User: What is the target, and where does the binder sit on it?

Reply: The target is a carboxypeptidase regulatory-like domain-containing protein from Betaproteobacteria. The site spans a helix, strands and a loop, and is rich in arginine and lysine. All structures and binding outcomes here are computed, and none has been checked by experiment.

User: Here is the target sequence: MKFRKLIILAFFCIQSPPVLAVEPEILEYRGVKYVSGGMNEAERKKMDKLASRFPMHMVLTSTAVDGPIEGALVTVKNLSGDVILQEESQGPLFFVEVVGGRYTVEATYNGQTLTETKDLTGRRYLRLRFKFAE

And here is the starting design, a 65-residue minibinder: VEFELRELMRSIGNLAAYLQYVAENPQELSPRLVMENIMDIMQDILEAAEELYEAMEEEAEEQHQ

Predicted starting complex, target first:
Amino acid sequence: MKFRKLIILAFFCIQSPPVLAVEPEILEYRGVKYVSGGMNEAERKKMDKLASRFPMHMVLTSTAVDGPIEGALVTVKNLSGDVILQEESQGPLFFVEVVGGRYTVEATYNGQTLTETKDLTGRRYLRLRFKFAE
Amino acid sequence: VEFELRELMRSIGNLAAYLQYVAENPQELSPRLVMENIMDIMQDILEAAEELYEAMEEEAEEQHQ
Repeated sequence: MKFRKLIILAFFCIQSPPVLAVEPEILEYRGVKYVSGGMNEAERKKMDKLASRFPMHMVLTSTAVDGPIEGALVTVKNLSGDVILQEESQGPLFFVEVVGGRYTVEATYNGQTLTETKDLTGRRYLRLRFKFAE
Repeated sequence: VEFELRELMRSIGNLAAYLQYVAENPQELSPRLVMENIMDIMQDILEAAEELYEAMEEEAEEQHQ
């Protein structure tokens, strides 16, 4: 039993190199470009520089967490109900490149799902705020 | 602070763009829809302004710690 505990402890000590290159980067989901981030000030500055390229801006926060959150499952649906993007957030900010129209966005965090429907028509940006209670 | 200020500026610009769209399409939008969209964007502005205030307060507190 002592030998197994020692092996487990050593395994934890070797785990995961530091994440030195974690910067928000533009990704694609079935041809739809998106970017998520903002876990620290450097990431927030990068997101700010990218904001004008993306008409859909989401802000995801939790009243139960002091600080930025990540790992919310974001699902974007068009008017026809087709899922055009489904990805996990990588910070409190989530930007999506969409064309004009009406979209429904669902965000799930710690088992709580929030839903917003907004229409980009006539606007430069859609701003969606998801404030989780958990 | 800089991010929150720019988000507020974007929200204000968003209102201006929507009002111009309404002015250019006066017979295609119901008054109810127009008012609902204006109020939605005004709420975005309010929330962005509140976040800017909170960011300015947090920065001031860090200078005293």

The first step is E4R, in the binder's first helix. What happens?

Reply: It ranks about the same, so the starting design stays. The binder's E4 forms a salt bridge with target R44, whereas arginine finds no lasting partner. Several other contacts shift too, but that salt bridge appears dispensable.

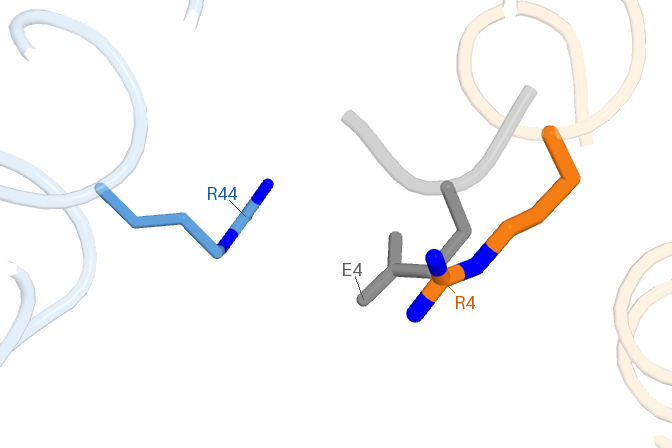
E4R is shown near target R44, with the old side chain in gray, the new one in orange and target residues in blue. These views use one predicted model apiece and draw its polar contacts as dashes; some don't hold up in repeat predictions, and the text doesn't count them.

User: What about L33Y, in the second helix?

Reply: It comes out ahead in the prediction and becomes the best design so far. Leucine has no consistent contact with the target, while the longer tyrosine hydrogen-bonds to target D119. The binder's E50 also gains a salt bridge with target R129. Either may contribute, as may simply having a more polar residue beside a charged surface.

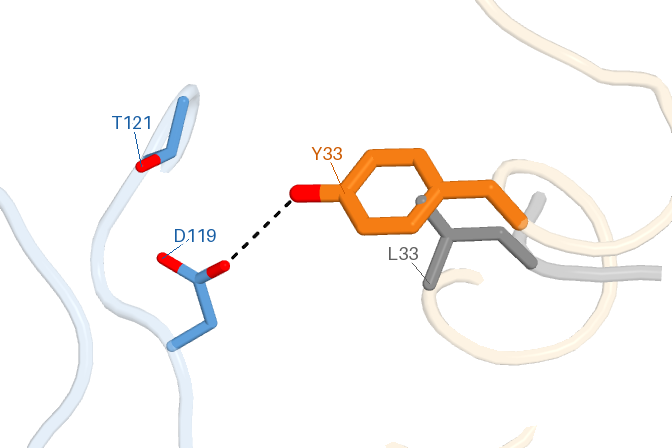
L33Y is shown with target D119 and T121.

User: With Y33 in place, how does F3E do?

Reply: Computed binding goes up sharply, and the mutation is carried forward. Near the start of the first helix, phenylalanine rests against target D48, L93 and F95, while glutamate touches only D48. The binder's E7 trades a hydrogen bond to target H57 for one to Y125 and settles against R127, among other shifts. Removing the bulky ring may let the helix sit more favorably.

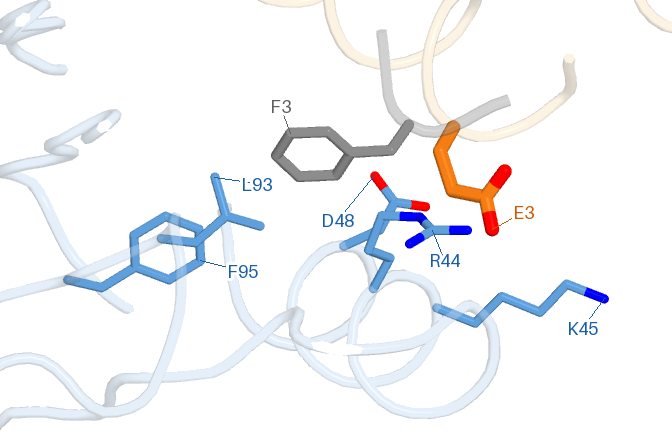
F3E is shown with target R44, K45, D48, L93 and F95.

User: And E51D, in the second helix?

Reply: The ranking hardly moves, and E51 stays. Both acids form a salt bridge with target R129, whose long, flexible side chain can probably accommodate the shorter aspartate.

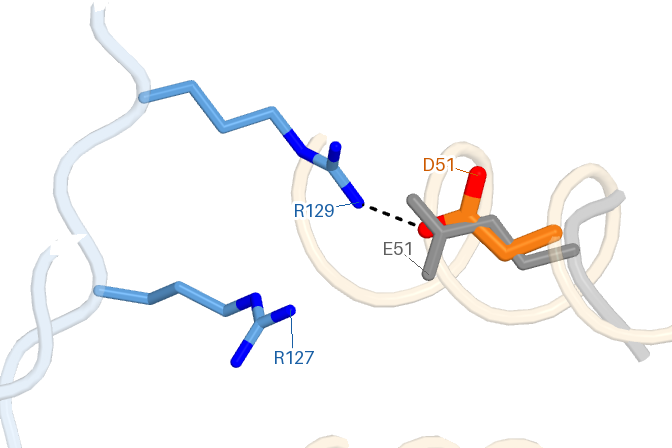
E51D appears beside target R127 and R129.

User: What does Y21I do in the first helix?

Reply: It ranks far worse than the best design so far and is dropped. Tyrosine lies across T121 and G122 in the target's loop, but isoleucine reaches only G122. The binder's Y18 also loses its backbone hydrogen bond to that glycine, and Y33 its packing against target D119. A broad ring seems to cover this loop better than a compact, branched side chain.

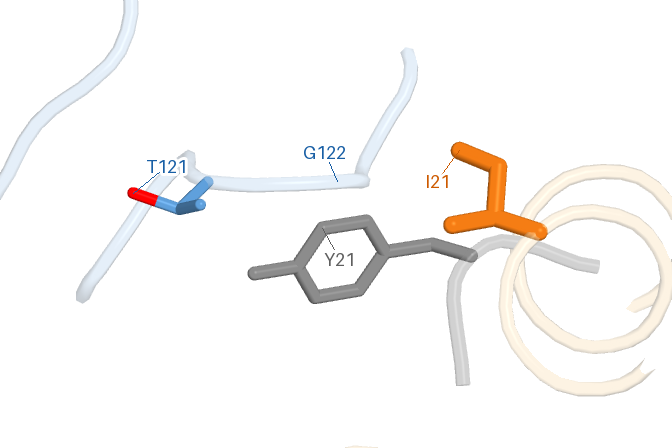
Y21I is drawn with target T121 and G122.

User: How does Y33H compare?

Reply: It comes out about level, so Y33 remains. In the best design so far, this tyrosine hydrogen-bonds to target R102 and D119 and leans on D119. Histidine keeps no stable contact, and the backbone bond between binder Y18 and target G122 disappears. The contacts don't explain the tie, which cautions against crediting the earlier L33Y gain to hydrogen bonding alone.

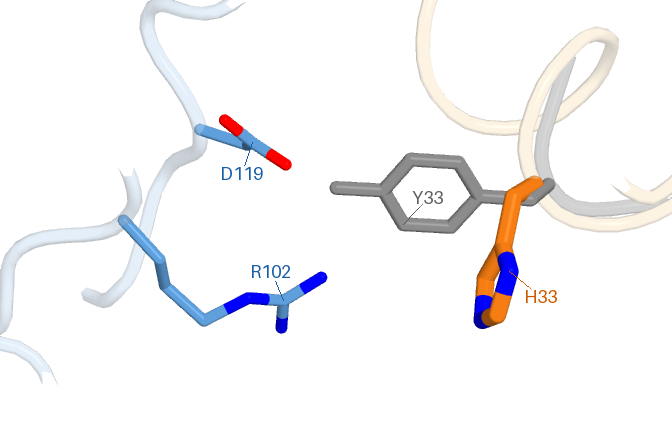
Y33H is shown with target R102 and D119.

User: What happens with N14V, in the middle of the first helix?

Reply: Computed binding drops steeply, and N14 is retained. Its amide hydrogen-bonds to the backbone of target R124 and Y125, and it nestles against Y125. With valine, the binder cannot be placed reliably, so its new contacts are unknown. A valine side chain cannot hydrogen-bond, which plausibly removes an anchor.

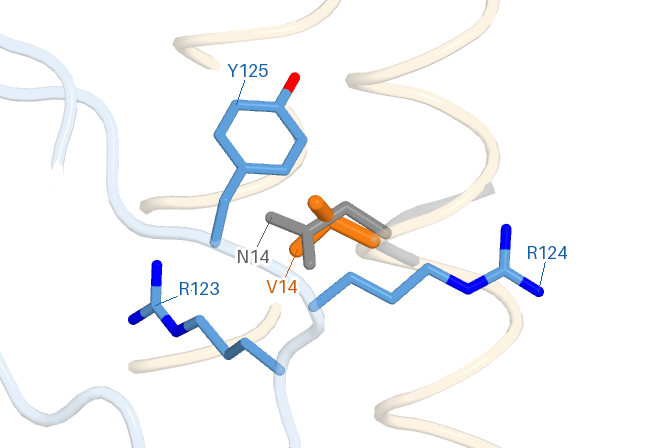
N14V is overlaid on the earlier design's pose, with target R123, R124 and Y125.

User: And N14L at the same position?

Reply: It also falls far behind and is discarded. Again the prediction settles on no trustworthy arrangement. Leucine is close to asparagine in size but has no amide for the target's backbone, suggesting that filling the space is not enough.

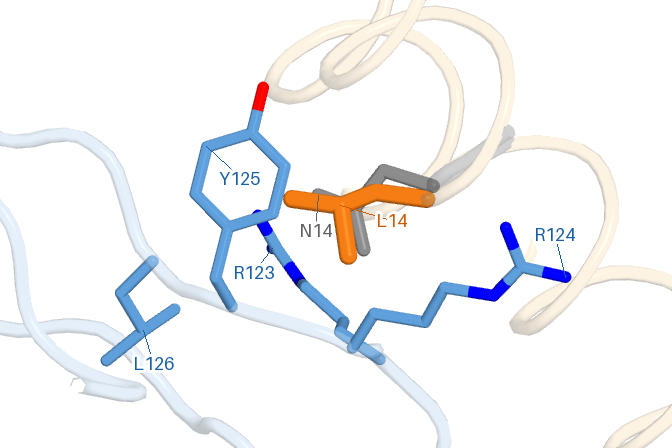
N14L is overlaid on the earlier design's pose, with target R123, R124, Y125 and L126.

User: Back at binder position 3, what does E3L do?

Reply: It performs about equally in silico, so E3 stays. Leucine keeps the contact with target D48 and adds R44 and K45, while binder E4 gains a salt bridge to target R44. Since an uncharged residue does as well as glutamate, the F3E gain probably owes more to losing phenylalanine than to adding a charge.

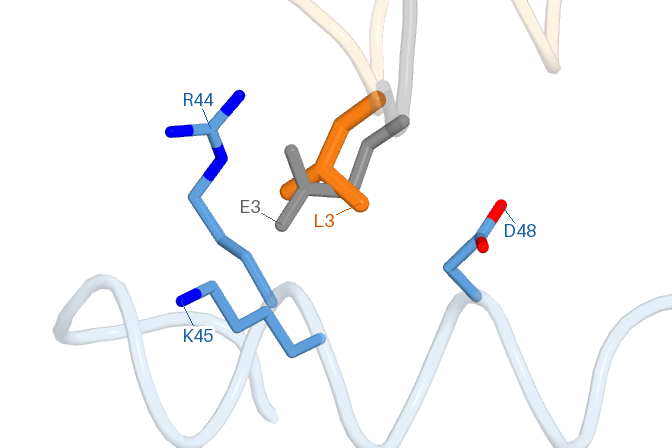
E3L appears with target R44, K45 and D48.

User: How does Y18I fare in the first helix?

Reply: It underperforms by a wide margin in silico and is not kept. Like tyrosine, isoleucine touches target G122 and forms a backbone-to-backbone hydrogen bond with it. Binder N14 even gains contact with target R123, so the contacts don't account for the drop. Branching close to the backbone may suit this part of the helix poorly, but that is conjecture.

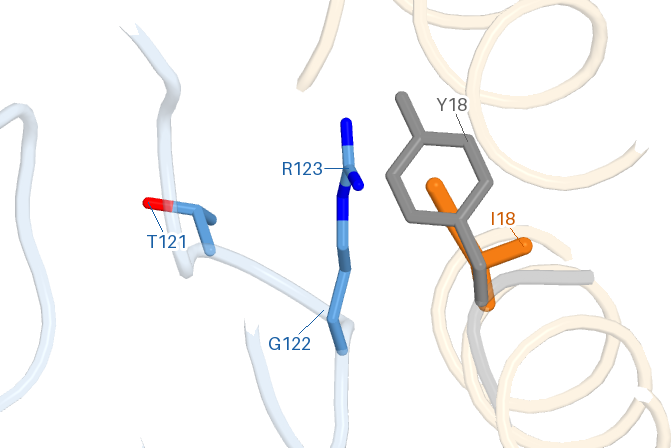
Y18I is shown with target T121, G122 and R123.

User: What about R10G, in the same helix?

Reply: It is expected to hurt, so R10 stays. Arginine forms a salt bridge with target D48 and lies against A51 and Y125, spanning the target's helix and loop. Glycine only grazes Y125, and binder R6 loses its packing against target D48. The lost charge and reach are likely causes, and glycine may also loosen the binder's helix.

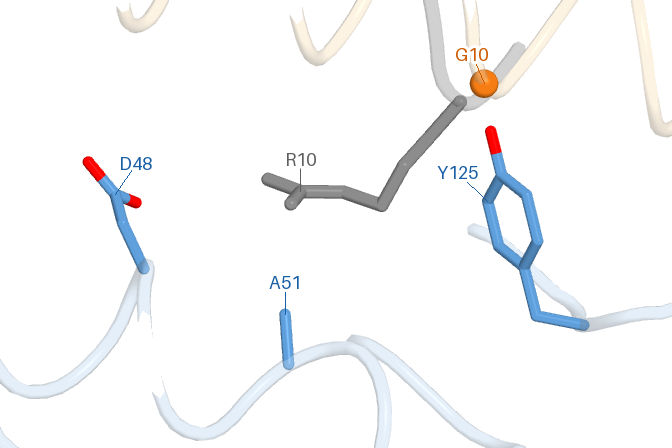
R10G is drawn with target D48, A51 and Y125.

User: How does I41T do in the second helix?

Reply: It ranks worse and is set aside. Both residues touch target R123, so the contacts alone offer no explanation. Isoleucine may give the hydrocarbon stretch of that arginine a better nonpolar surface than the smaller, polar threonine does.

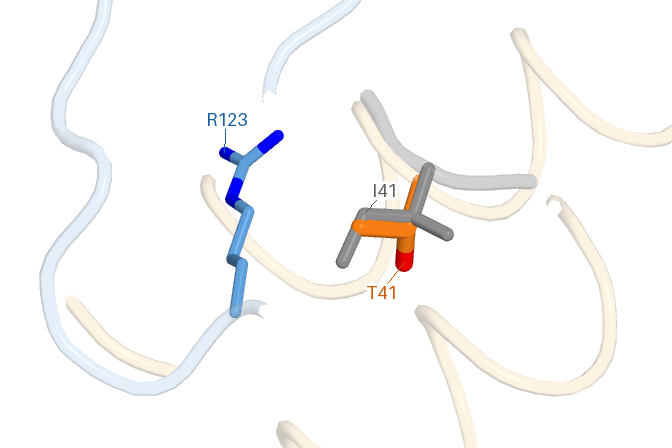
I41T appears beside target R123.

User: What is the outcome of Y33R?

Reply: It comes out behind in the prediction, and tyrosine stays. Arginine makes a salt bridge with target D119 but brings its positive charge close to target R102, whereas tyrosine hydrogen-bonds to both. Repulsion may outweigh the new pairing. The backbone bond from binder Y18 to target G122 is lost too, though Y33H loses it without evident cost.

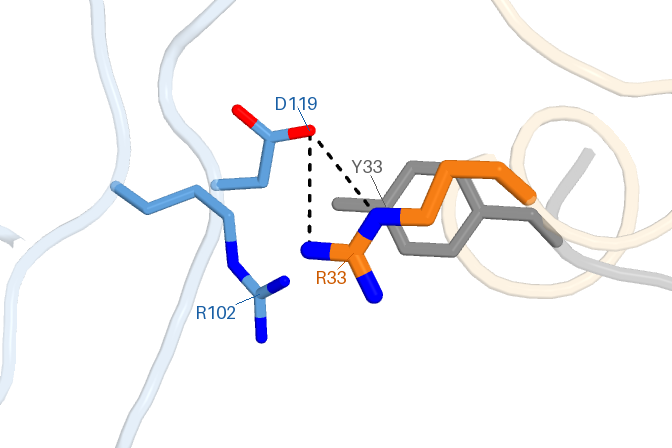
Y33R is shown with target R102 and D119.

User: And Y21W?

Reply: Computed binding is essentially unchanged, so Y21 remains. Tryptophan covers both target T121 and G122, as tyrosine does, although binder Y18 loses its backbone bond to that glycine. This fits the idea that position 21 needs a broad aromatic face more than tyrosine's hydroxyl.

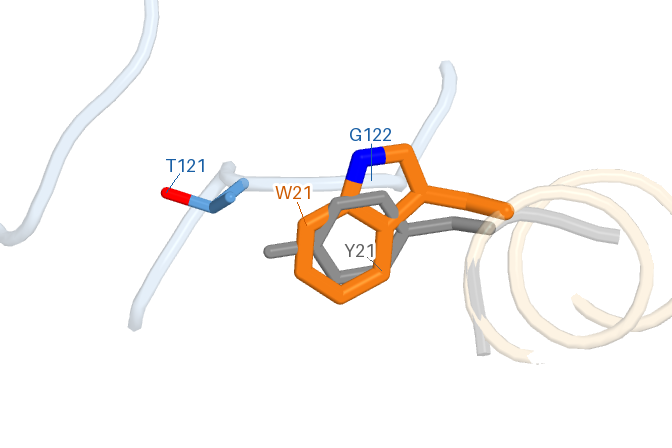
Y21W is drawn with target T121 and G122.

User: What does A17R do in the first helix?

Reply: Computed binding goes down, and alanine is kept. Either residue touches target R124, but with arginine, binder E7 and S11 lose their hydrogen bonds to target Y125, and binder Y18 loses its bond to target G122. A long, positive side chain may crowd this arginine-rich loop and nudge the helix out of place.

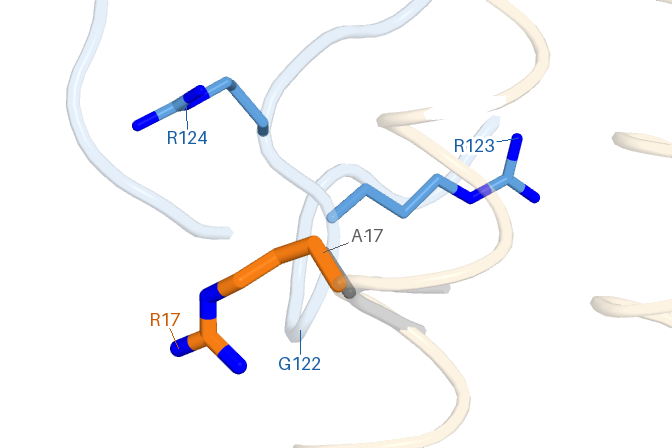
A17R appears with target G122, R123 and R124.

User: How about D40S, in the second helix?

Reply: This step underperforms in silico, so D40 stays. Aspartate sits against target K118 and forms salt bridges with both K118 and R123. Serine offers only a hydrogen bond to R123, and binder R10 loses touch with target A51. A neutral hydroxyl seems a poor substitute for a negative charge between basic residues.

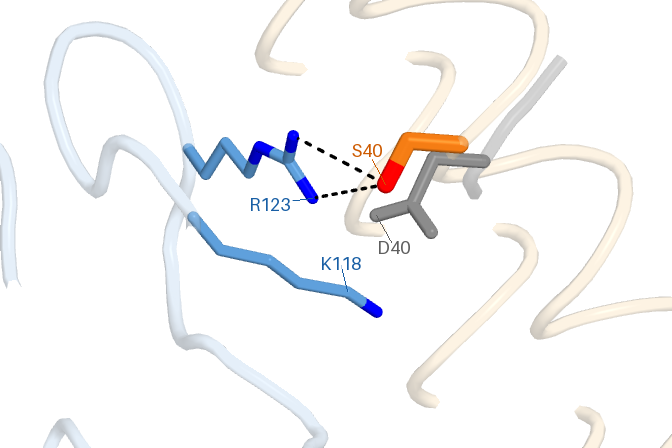
D40S is shown with target K118 and R123.

User: What happens with Y21V?

Reply: It ranks far below the best design so far and is dropped. Like isoleucine, valine touches target G122 but misses T121, and binder Y18 loses its backbone bond. Tryptophan loses that bond too without falling behind, so coverage of target T121 better separates the tolerated residues from the costly ones.

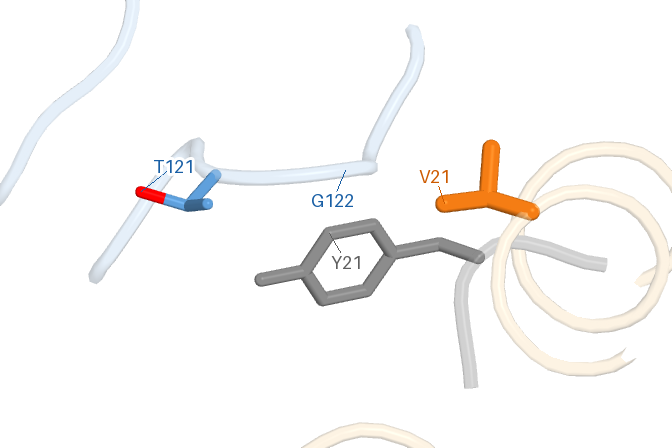
Y21V is drawn with target T121 and G122.

User: How does E7K fare in the first helix?

Reply: The mutation is expected to hurt and is not adopted. Glutamate hydrogen-bonds to target Y125 and lies along R127 in a salt bridge. Lysine instead puts a positive charge near R127, probably turning attraction into repulsion. Elsewhere, target R129 switches its salt bridge from binder E51 to binder D44.

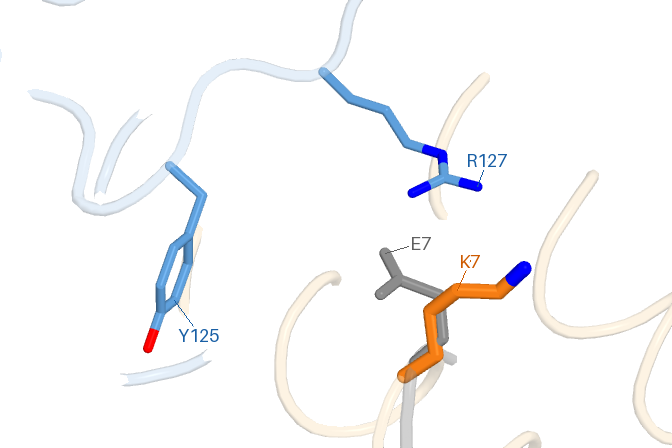
E7K appears with target Y125 and R127.

User: And N14Q?

Reply: It comes out far behind in the prediction, so N14 stays. Glutamine still hydrogen-bonds to the backbone of target R124 and Y125, and touches R123 as well as Y125. However, binder R10 loses target A51, binder Y21 loses target T121, and binder Y18 loses its backbone bond. The extra methylene may preserve the local bonds only by displacing the surrounding helix. Together with valine and leucine, this suggests that both the amide and its reach matter.

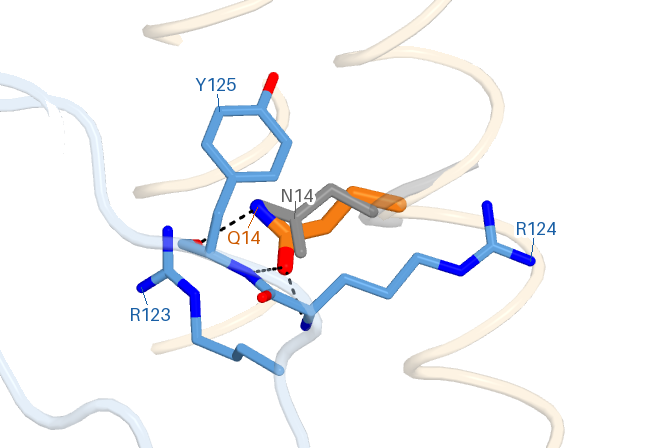
N14Q is shown with target R123, R124 and Y125.

User: Which design is best overall?

Reply: The one carrying F3E and L33Y, which ranks far better than the start and has a confidently predicted interface. Its sequence is: VEEELRELMRSIGNLAAYLQYVAENPQELSPRYVMENIMDIMQDILEAAEELYEAMEEEAEEQHQ

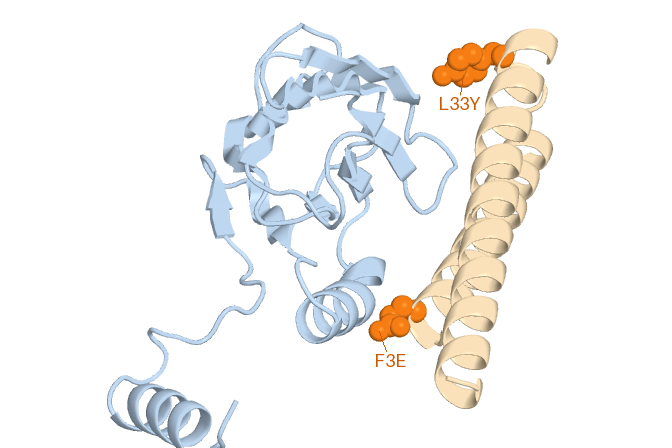
The final complex shows the target in pale blue and the binder in pale orange, with the side chains changed by F3E and L33Y as orange spheres.

User: What does this target want from a binder?

Reply: The predictions favor a helix fitted closely to the target's loop from T121 to Y125. The most sensitive binder positions are 14, where asparagine bonds to the loop's backbone; 21, where tyrosine or tryptophan covers target T121 and G122; and 18, where tyrosine far outranks isoleucine for unclear reasons. Nearby, they favor a small alanine at 17 and a nonpolar isoleucine at 41.

Around that core, they favor complementary charges: binder E7 against target R127, binder D40 against target K118 and R123, and binder R10 against target D48. There is more freedom at binder position 33, which takes tyrosine or histidine, and at 3, which takes glutamate or leucine. Position 4 tolerates a charge reversal, and 51 accepts either acid.

In the binder, the predictions disfavor phenylalanine at 3, a hydrophobic or longer residue at 14, compact branched residues in place of the rings at 18 and 21, trimming the side chains at 10 and 40, and positive charges facing the target's arginines at 7, 17 and 33.